Designing an antibody Fv against collagen alpha-1(XII) chain-like protein

The target is a collagen alpha-1(XII) chain-like sequence from Clupeocephala: CKTVVQADIVFLVDESWSVGQTSFSRVKDFISTIISSFQGMAFGTEGVRFGVTVFGDVPRMRIALTDYSSQEEVLRAVRDLPYVGGSRRMGDALQFLVDTVFSPVISRDHTPKIVVMITNGRSDDLVDAAAKAVADNGISLFAV

The starting Fv, with its heavy chain (HC) and light chain (LC) each numbered sequentially, is: VH: QVQLVQSGAEVKKPGSSVKVSCKASGYTISTFLLHWVRQAPGQGLEWMGWISPRNGIAQYNEKFKGRVTITADKSTSTAYMELSSLRSEDTAVYYCARLEYISGYWGQGTTVTVSS VL: DIQMTQSPSSLSASVGDRVTITCKASQNVLRQLAWYQQKPGKAPKSLISSASLLQSGVPSRFSGSGSGTDFTLTISSLQPEDFATYFCQQDWYKPPTFGQGTKVEIK

Backbone model:
Amino acid sequence: CKTVVQADIVFLVDESWSVGQTSFSRVKDFISTIISSFQGMAFGTEGVRFGVTVFGDVPRMRIALTDYSSQEEVLRAVRDLPYVGGSRRMGDALQFLVDTVFSPVISRDHTPKIVVMITNGRSDDLVDAAAKAVADNGISLFAV
Amino acid sequence: QVQLVQSGAEVKKPGSSVKVSCKASGYTISTFLLHWVRQAPGQGLEWMGWISPRNGIAQYNEKFKGRVTITADKSTSTAYMELSSLRSEDTAVYYCARLEYISGYWGQGTTVTVSS
Amino acid sequence: DIQMTQSPSSLSASVGDRVTITCKASQNVLRQLAWYQQKPGKAPKSLISSASLLQSGVPSRFSGSGSGTDFTLTISSLQPEDFATYFCQQDWYKPPTFGQGTKVEIK
């Protein structure tokens, strides 16, 4: 028996040069730990969905919410995430959540939109407008 | 209506350069990456690079590094791809494209012929 | 660069046929695989992203599957407008690379 709870959970991960390979590997471990804690839950279209978006010079959606329907698949994909580097353009990343990650075609009605942002520094671009757009679109943003 | 409209066909001599424009309408150009892809006659597709019009940062296929420059002008909603030191093997149709996970849009293509 | 190899290079089929095209990546590209349709003299049209995500306005007879290195595009019931060349593309590694294409012709 699997518990059926619908939630869309996205990790927004800083991959700028200031993070470094060691810290990025620890971030992947942290993400894996969180996803593993959903053991016993249904994954995919009717359950929890996980995504990973990285940002540096530009945001990239490495794992889309629609990519995987099992915990094991998502965990394997997280393990394979590369560290690329770049600046830390947080404003661009926040806007990307609205425009692409939670676009109307991907989003599910009546489903919480949760973002866990993992970063260790200040943005290289302005964030105010993008942060407002995130809030206006009902996305719950948590920084760690 | 999202539209990407490219400049017209060009005939160029080896060693010269070409600059292809791509005018976006029906959306805010700064929101999405614009890609440049080419297709030689009877051949497959080859990625040349992309630009983020929001911040002006471009990335290039290393094959073209040093010969390709991609720029964007937000005020005119137009992106540009310039390819220098043209060779006969650069003869191709050049496309700009907005490629995203949910909806992709392509320009009509610009034929560039390089002949002596 | 990641090589993308499509099979077959061409095929002949009749309206109503189920058509399957495969794409093989030289390395694991997870699910960062897109499919495009191109008709002669026209720009490519985006069909599928992320291996299986159908693009806006693309008929439901198109579907994609696979992950890792082996991917499949399926047209469940071929229609006259589906005769075209189909390309796969990986976007996990830079540079993004395309398959050589599969031409679907009328029988």
């Amino acid at each position: 028996c699997k518990t059926v709870v619908q939630a869309d959970i996205v990790f927004l991960v800083d991959e700028s040069w200031s993070v470094g390979q060691t810290s990025f590997s620890r971030v992947k471990d942290f993400i894996s730990t969180i996803i593993s804690s959903f053991q016993g839950m249904a994954f995919g279209t009717e359950g929890v969905r996980f995504g990973v978006t990285v940002f540096g010079d530009v945001p990239r959606m490495r794992i889309a919410l629609t990519d995987y329907s099992s915990q094991e698949e998502v965990l394997r994909a997280v393990r394979d995430l590369p560290y690329v580097g770049g600046s830390r353009r947080m404003g661009d990343a926040l806007q990307f959540l609205v425009d692409t990650v939670f676009s109307p075609v991907i989003s599910r009605d009546h489903t919480p939109k949760i973002v866990v942002m993992i970063t260790n520094g200040r943005s290289d671009d302005l964030v105010d407008a993008a942060a407002k757009a995130v809030a206006d679109n009902g996305i719950s943003l948590f920084a760690v | 209506q999202v539209q990407l409209v490219q400049s017209g066909a060009e005939v160029k001599k080896p060693g010269s350069s070409v600059k292809v424009s791509c005018k976006a309408s029906g959306y805010t150009i700064s929101t999405f990456l614009l890609h440049w892809v080419r297709q030689a006659p009877g051949q497959g597709l080859e990625w040349m690079g992309w630009i983020s019009p929001r911040n002006g940062i471009a990335q290039y296929n290393e094959k073209f590094k040093g010969r390709v420059t991609i720029t964007a002008d937000k005020s005119t909603s137009t992106a540009y791809m310039e390819l220098s030191s043209l060779r006969s093997e650069d003869t191709a149709v050049y496309y700009c494209a907005r490629l995203e996970y949910i909806s992709g849009y392509w320009g009509q293509g610009t034929t560039v012929t390089v002949s002596s | 660069d990641i090589q993308m190899t499509q099979s077959p290079s061409s095929l002949s089929a009749s309206v109503g046929d189920r058509v399957t095209i495969t794409c093989k990546a030289s390395q694991n590209v997870l699910r960062q695989l897109a499919w495009y349709q191109q008709k002669p003299g026209k720009a490519p049209k985006s069909l599928i992203s992320s291996a299986s995500l159908l693009q806006s306005g693309v008929p439901s007879r198109f579907s994609g599957s696979g992950s890792g290195t082996d991917f499949t595009l399926t047209i469940s019931s071929l229609q006259p407008e589906d005769f075209a060349t189909y390309f796969c593309q990986q976007d996990w590694y830079k540079p993004p690379t395309f398959g050589q294409g599969t031409k679907v012709e009328i029988k």

Every structure and outcome here reflects a computed view of the interface rather than a laboratory measurement.

Following HC F32T + HC L33G + LC N28Q + LC R31E, predicted binding is greatly reduced from that of the starting design, the current lead. In the lead, LC R31 hydrogen-bonds to the backbone of target D67 and lies against D67 and Y68, while the other edited residues only graze the target. The mutant cannot be placed reliably. A glutamate beside the acidic target D67 is a plausible cause, though trimming two HC side chains could also loosen their loop.

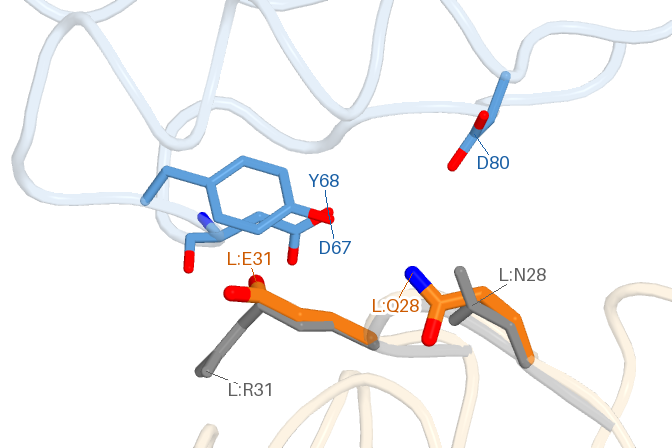
LC R31E and LC N28Q are overlaid on the lead's pose, with old side chains gray, new ones orange, and target D67, Y68 and D80 blue. In every panel, a dashed line is a polar contact in that particular model; the description keeps to bonds found in a majority of the models.

Predicted binding by the HC T31I + HC Y101K + HC I102H + LC L30R mutant trails far behind that of the current lead. Before the edits, HC T31 touches target D99, HC Y101 meets target M61, HC I102 covers target V105 and I106, and LC L30 rests on target A77 and D80. No clear binding mode remains. Lysine and histidine may be poor partners for the greasy patch around target M61 and I106.

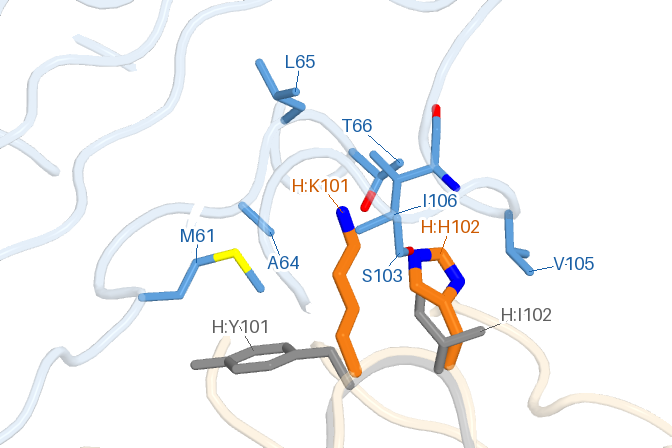
HC Y101K and HC I102H are overlaid on the lead's pose near target M61, V105 and I106.

The next mutant carries HC W50Y + HC Y101T + LC L53Y + LC S56I, and the computed verdict is strongly destabilizing for binding. In the lead, HC W50 and HC Y101 lie against target V58 and M61 respectively, whereas the two LC residues make little or no contact. Shrinking both aromatic side chains could cost buried surface, but the mutant's position is too uncertain to confirm this.

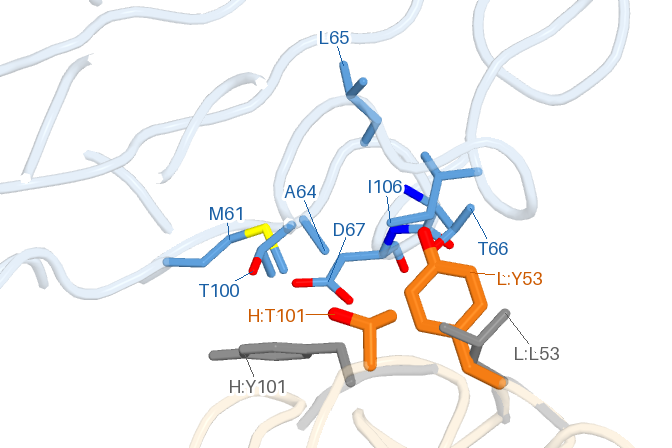
HC Y101T and LC L53Y are superimposed on the lead's pose beside target M61, A64 and T66.

Consider HC N55F + LC Q32L. Relative to the current lead, predicted affinity is sharply lowered. HC N55 hydrogen-bonds to target D92 and the backbone of target D57, and LC Q32 to the backbone of target M61 and R62. Neither replacement side chain can form such bonds, which may be why the mutant finds no dependable fit.

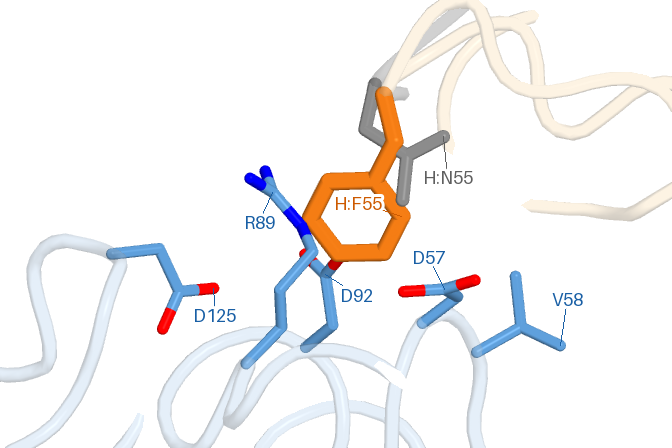
HC N55F is overlaid on the lead's pose near target D57, R89 and D92.

In terms of binding, HC L33A + HC I102P + LC L53G + LC D91L is expected to make the Fv far inferior to the current lead. The main contacts at stake are those of HC I102 with target V105 and I106, and a hydrogen bond from the LC D91 backbone to target R60. Proline and glycine may reshape their loops, and leucine removes a negative charge near that arginine. With no trustworthy complex, these causes cannot be separated.

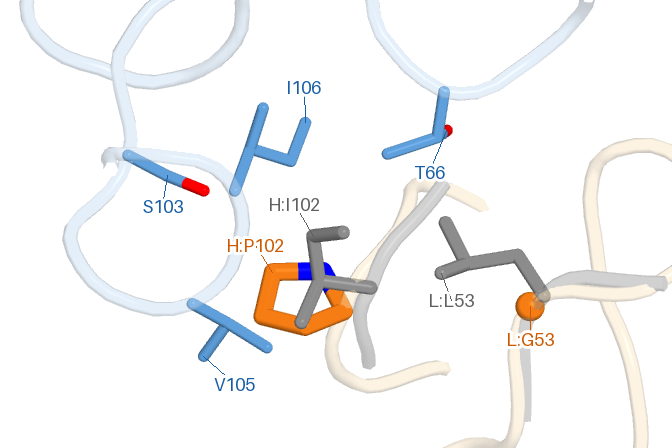
HC I102P and LC L53G are superimposed on the lead's pose with target T66, V105 and I106.

Following HC I102V + LC L53D, modelled binding is greatly reduced. The mutant has no well-defined placement, so only the old contacts offer clues. Valine shortens the reach of HC I102 toward target V105 and I106. LC L53 merely brushes target T66, but an aspartate there might be repelled by the neighboring target D67.

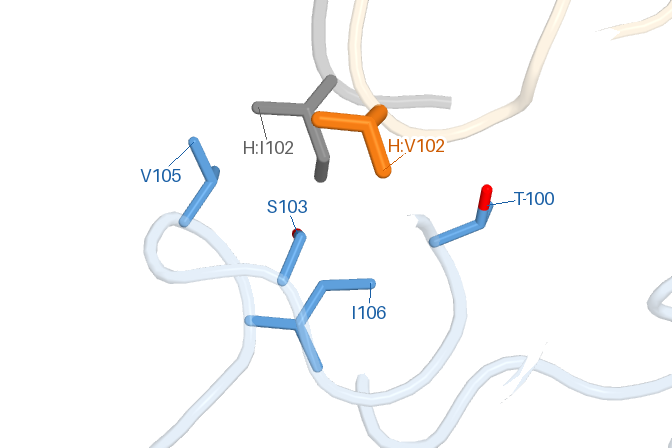
HC I102V is shown with target T100, S103, V105 and I106.

Predicted binding by the HC R54S + HC Y101F mutant resembles that of the current lead, which stays in place. HC R54 gives up salt bridges to target D92 and D99, and the serine hydrogen-bonds to target D92 instead. HC F101 keeps target M61 and adds A64. Elsewhere, packing is gained at target Q95 and T100 and lost at V58 and V105. The salt bridges and the tyrosine hydroxyl appear dispensable here, although gains may be offsetting losses.

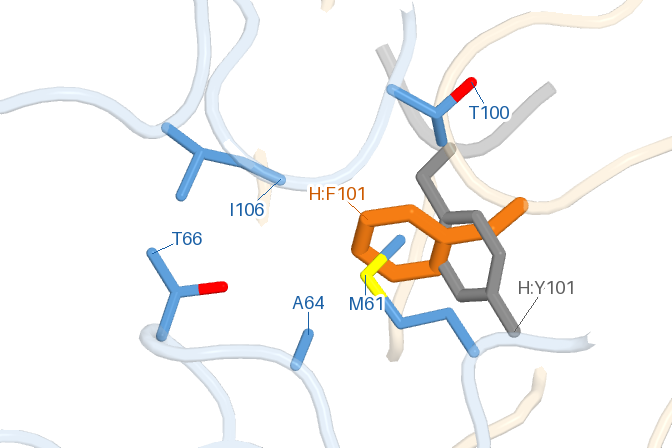
HC Y101F is shown with target M61, A64 and T66.

Consider LC L53R + LC W92F. Predicted affinity is raised, and this mutant becomes the current lead. LC F92 retains the tryptophan's backbone hydrogen bond to target R62 and its packing against target R62 and P82, but lets go of target L81. LC R53 only grazes target V105, and contacts elsewhere with target D57 and D67 are lost. The contacts do not explain the gain.

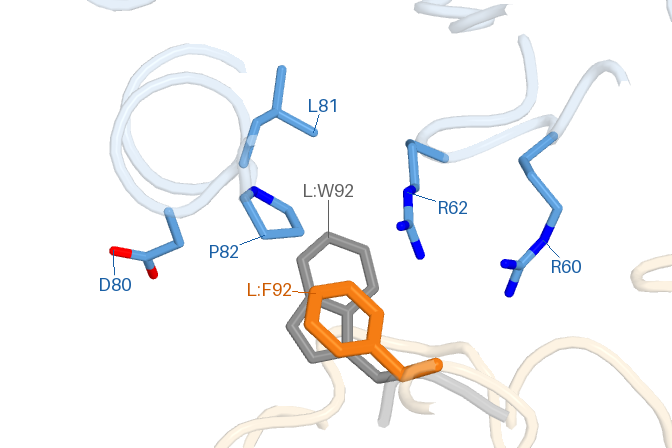
LC W92F is shown with target R62, L81 and P82.

In terms of binding, HC I102Y + LC L30Q is predicted to make the Fv superior to the current lead, and both edits are carried forward. Where HC I102 rests on target I106 alone, tyrosine spreads across target M61, A64, S103 and I106. LC L30, only loosely engaged in this lead, becomes a glutamine that hydrogen-bonds to target Y68 and the backbone of target A77. Broader packing and new polar contacts could both contribute.

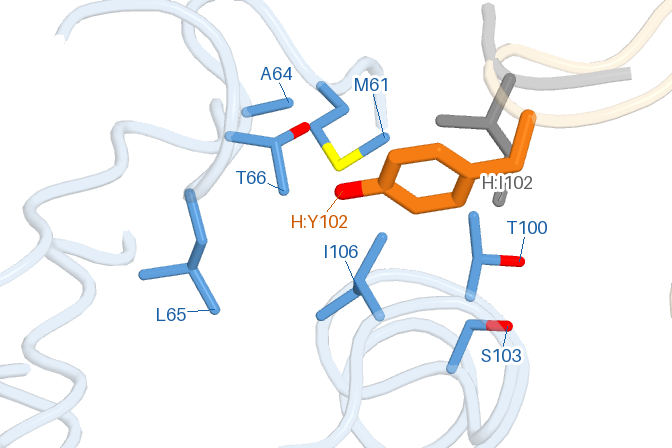
HC I102Y is shown with target M61, A64, S103 and I106.

For HC F32Y + HC L33I + HC Y102I + LC S50M, the computed verdict is strongly destabilizing for binding. The mutant lacks a credible docked position. It surrenders the broad footprint of HC Y102 and alters the branching of HC L33, which sits against target V58; the other two sites make only glancing contact. Earlier leads dock well with HC I102, so that reversion is probably not the whole explanation.

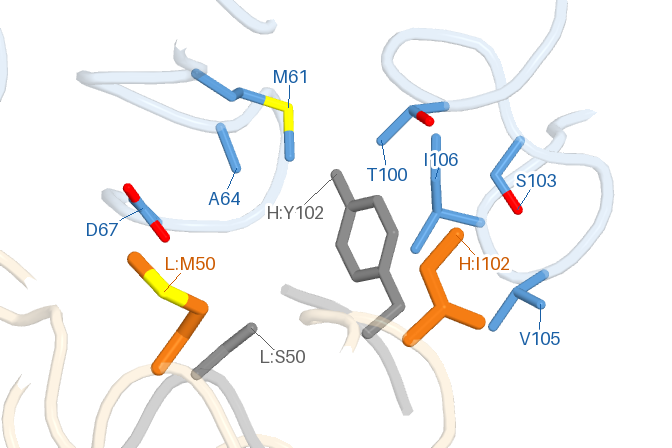
HC Y102I and LC S50M are overlaid on the lead's pose near target M61, D67 and I106.

Following HC Y101F + LC F92L, predicted binding is greatly reduced. HC F101 shifts from target M61 to A64. LC L92 still touches target P82, but loses the packing against target R62 and the backbone hydrogen bonds to target R60 and R62. LC Q30 also loses its hydrogen bonds. Since HC Y101F is tolerated in an earlier mutant, suspicion falls on the leucine: an aromatic ring may help hold this stretch of LC backbone against the target.

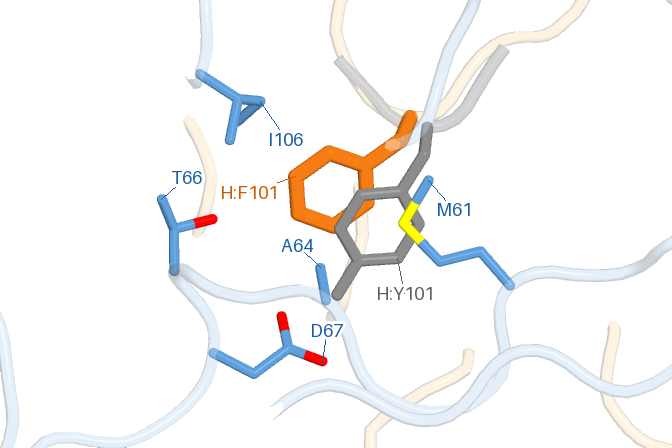
HC Y101F is shown with target M61, A64 and D67.

Modelled binding by the HC T31I + HC N55L + LC R53P + LC F92Y mutant falls far short of the current lead's. HC I31 still touches target D99, but HC L55 trades a hydrogen bond to target D92 for nonpolar contact with that acidic residue. Proline removes the bond that LC R53 makes in this lead to the backbone of target V105. LC Y92 keeps its packing but loses the backbone bond to target R60. The accumulated loss of hydrogen bonds is a likely cause.

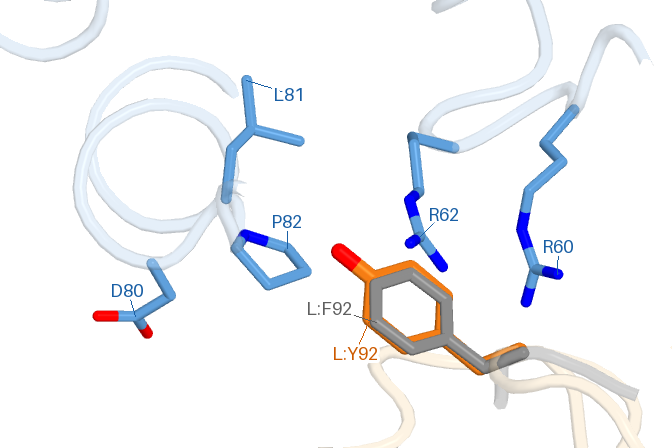
LC F92Y is shown with target R60, R62 and P82.

The next mutant carries HC T31L + LC F92W, a pair predicted to destabilize binding severely. No convincing complex emerges. Leucine may crowd target D99, against which HC T31 rests, and tryptophan may disturb the fit of LC F92 at target R60, R62 and P82. However, the starting design docks with LC W92, so that ring is not excluded in itself.

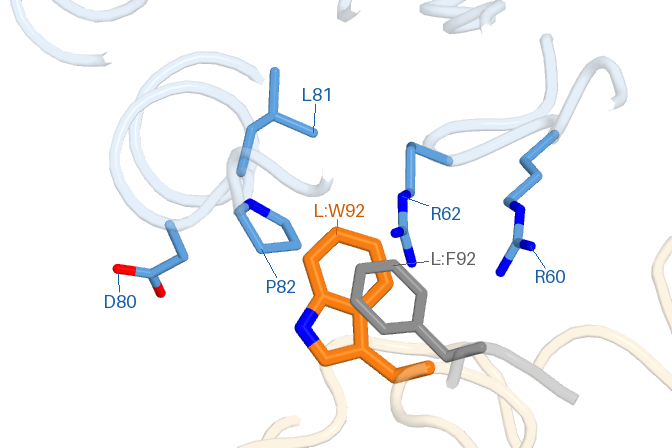
LC F92W is shown with target R60, R62, L81 and P82.

Consider HC T31K + LC Q32D. Relative to the current lead, expected affinity is sharply lowered. This is despite new salt bridges from HC K31 to target D99, LC D32 to target R60 and R62, and LC R53 to target D67. Gone are the LC Q32 bond to the backbone of target M61, the LC Q30 bond to target Y68, and packing at target A77 and D67. Charged groups are costly to strip of water, and their pairing may not repay the disturbance to this LC loop.

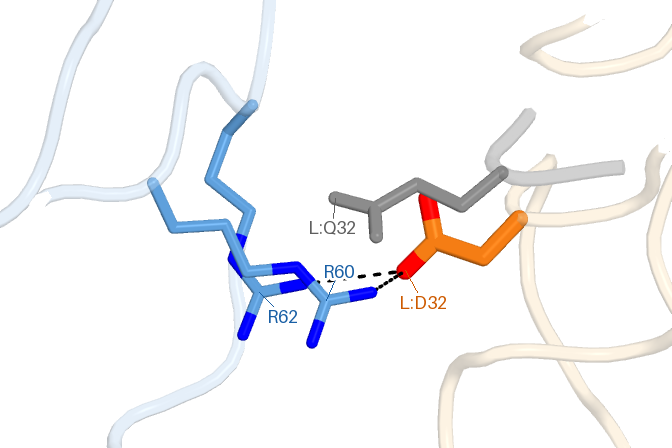
LC Q32D is shown with target R60 and R62, with the lead overlaid on the mutant's pose.

In terms of binding, HC T31S + LC K94I is predicted to be superior to the current lead, which it replaces. HC S31 stays against target D99 and adds a hydrogen bond to it. LC K94 only skims target R60, whereas isoleucine settles against it. The smaller residue may aim its hydroxyl better, and removing the lysine may relieve repulsion from the arginine, but neither edit is tested alone.

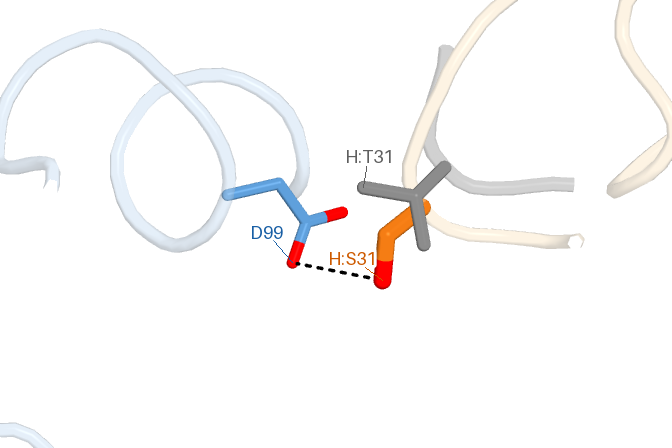
HC T31S is shown with target D99.

Following HC F32Y + LC Q32H, predicted binding is essentially unaltered, and the current lead is kept. Where HC F32 makes scant contact, tyrosine hydrogen-bonds to the backbone of target D99. LC H32 preserves the glutamine's bond to the backbone of target M61 and also engages target R62. The salt bridge between LC D91 and target R60 disappears, perhaps cancelling these gains.

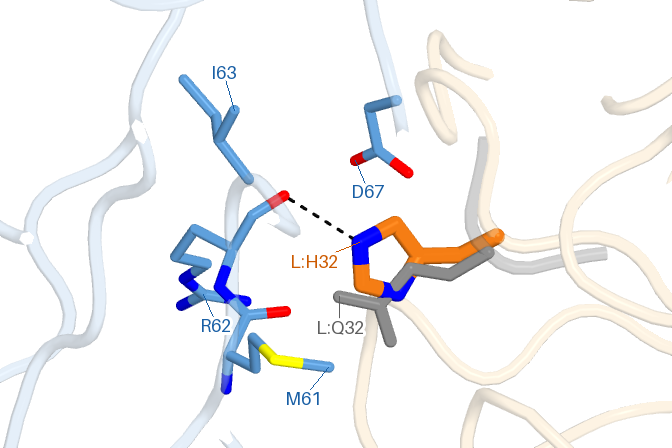
LC Q32H is shown with target M61, R62, I63 and D67.

Predicted binding by the HC S30T + LC Q30E + LC Q32H + LC P96V mutant surpasses that of the current lead, and all four edits are kept. LC E30 retains the hydrogen bond to target Y68 and gains a salt bridge to target R76, although it lies close to the like-charged target D80. LC H32 again bonds to the backbone of target M61 and R62, and LC D91 again loses its salt bridge. Elsewhere, HC W50 meets target R60 and HC Y102 hydrogen-bonds to target T66. The glutamate is an appealing explanation, but HC T30 and LC V96, which make no lasting contact, could act indirectly.

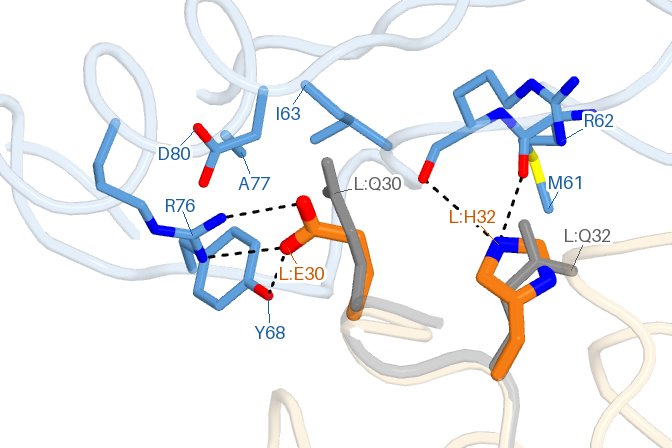
LC Q30E and LC Q32H are shown with target M61, R62, Y68, R76 and D80.

This mutant is the best design overall, predicted to bind far better than the starting Fv: VH: QVQLVQSGAEVKKPGSSVKVSCKASGYTITSFLLHWVRQAPGQGLEWMGWISPRNGIAQYNEKFKGRVTITADKSTSTAYMELSSLRSEDTAVYYCARLEYYSGYWGQGTTVTVSS VL: DIQMTQSPSSLSASVGDRVTITCKASQNVERHLAWYQQKPGKAPKSLISSASRLQSGVPSRFSGSGSGTDFTLTISSLQPEDFATYFCQQDFYIPVTFGQGTKVEIK

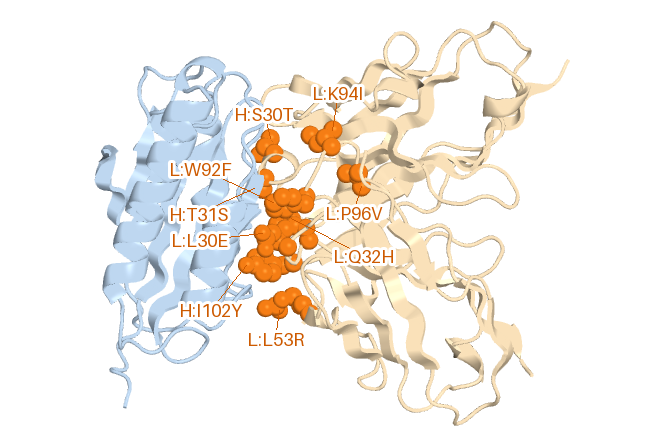
The whole final complex is shown with the target pale blue, the binder pale orange, and side chains that differ from the start as orange spheres.

Against this target, the predictions favor aromatic packing surrounded by well-placed hydrogen bonds. HC 101 and HC 102 suit aromatic rings, both tyrosine in the best design, over target M61, A64 and I106. LC 92 suits phenylalanine against target R62 and P82, with the backbone of LC 91 and LC 92 bonding to target R60 and R62. Among the polar positions, the favored designs have serine at HC 31 for target D99, asparagine at HC 55 for target D92, glutamine or glutamate at LC 30 for target Y68, arginine at LC 31 for target D67, and glutamine or histidine at LC 32 for the backbone around target M61. They also carry arginine at LC 53 and isoleucine at LC 94.

The predictions disfavor mutants with larger residues at HC 31, nonaromatic residues at HC 101 or LC 92, hydrophobic residues at HC 55, or acids at LC 31, LC 32 or LC 53. Because every mutant combines edits, these preferences are inferences. More broadly, the predictions favor preserving hydrogen bonds and close packing over adding salt bridges at their expense.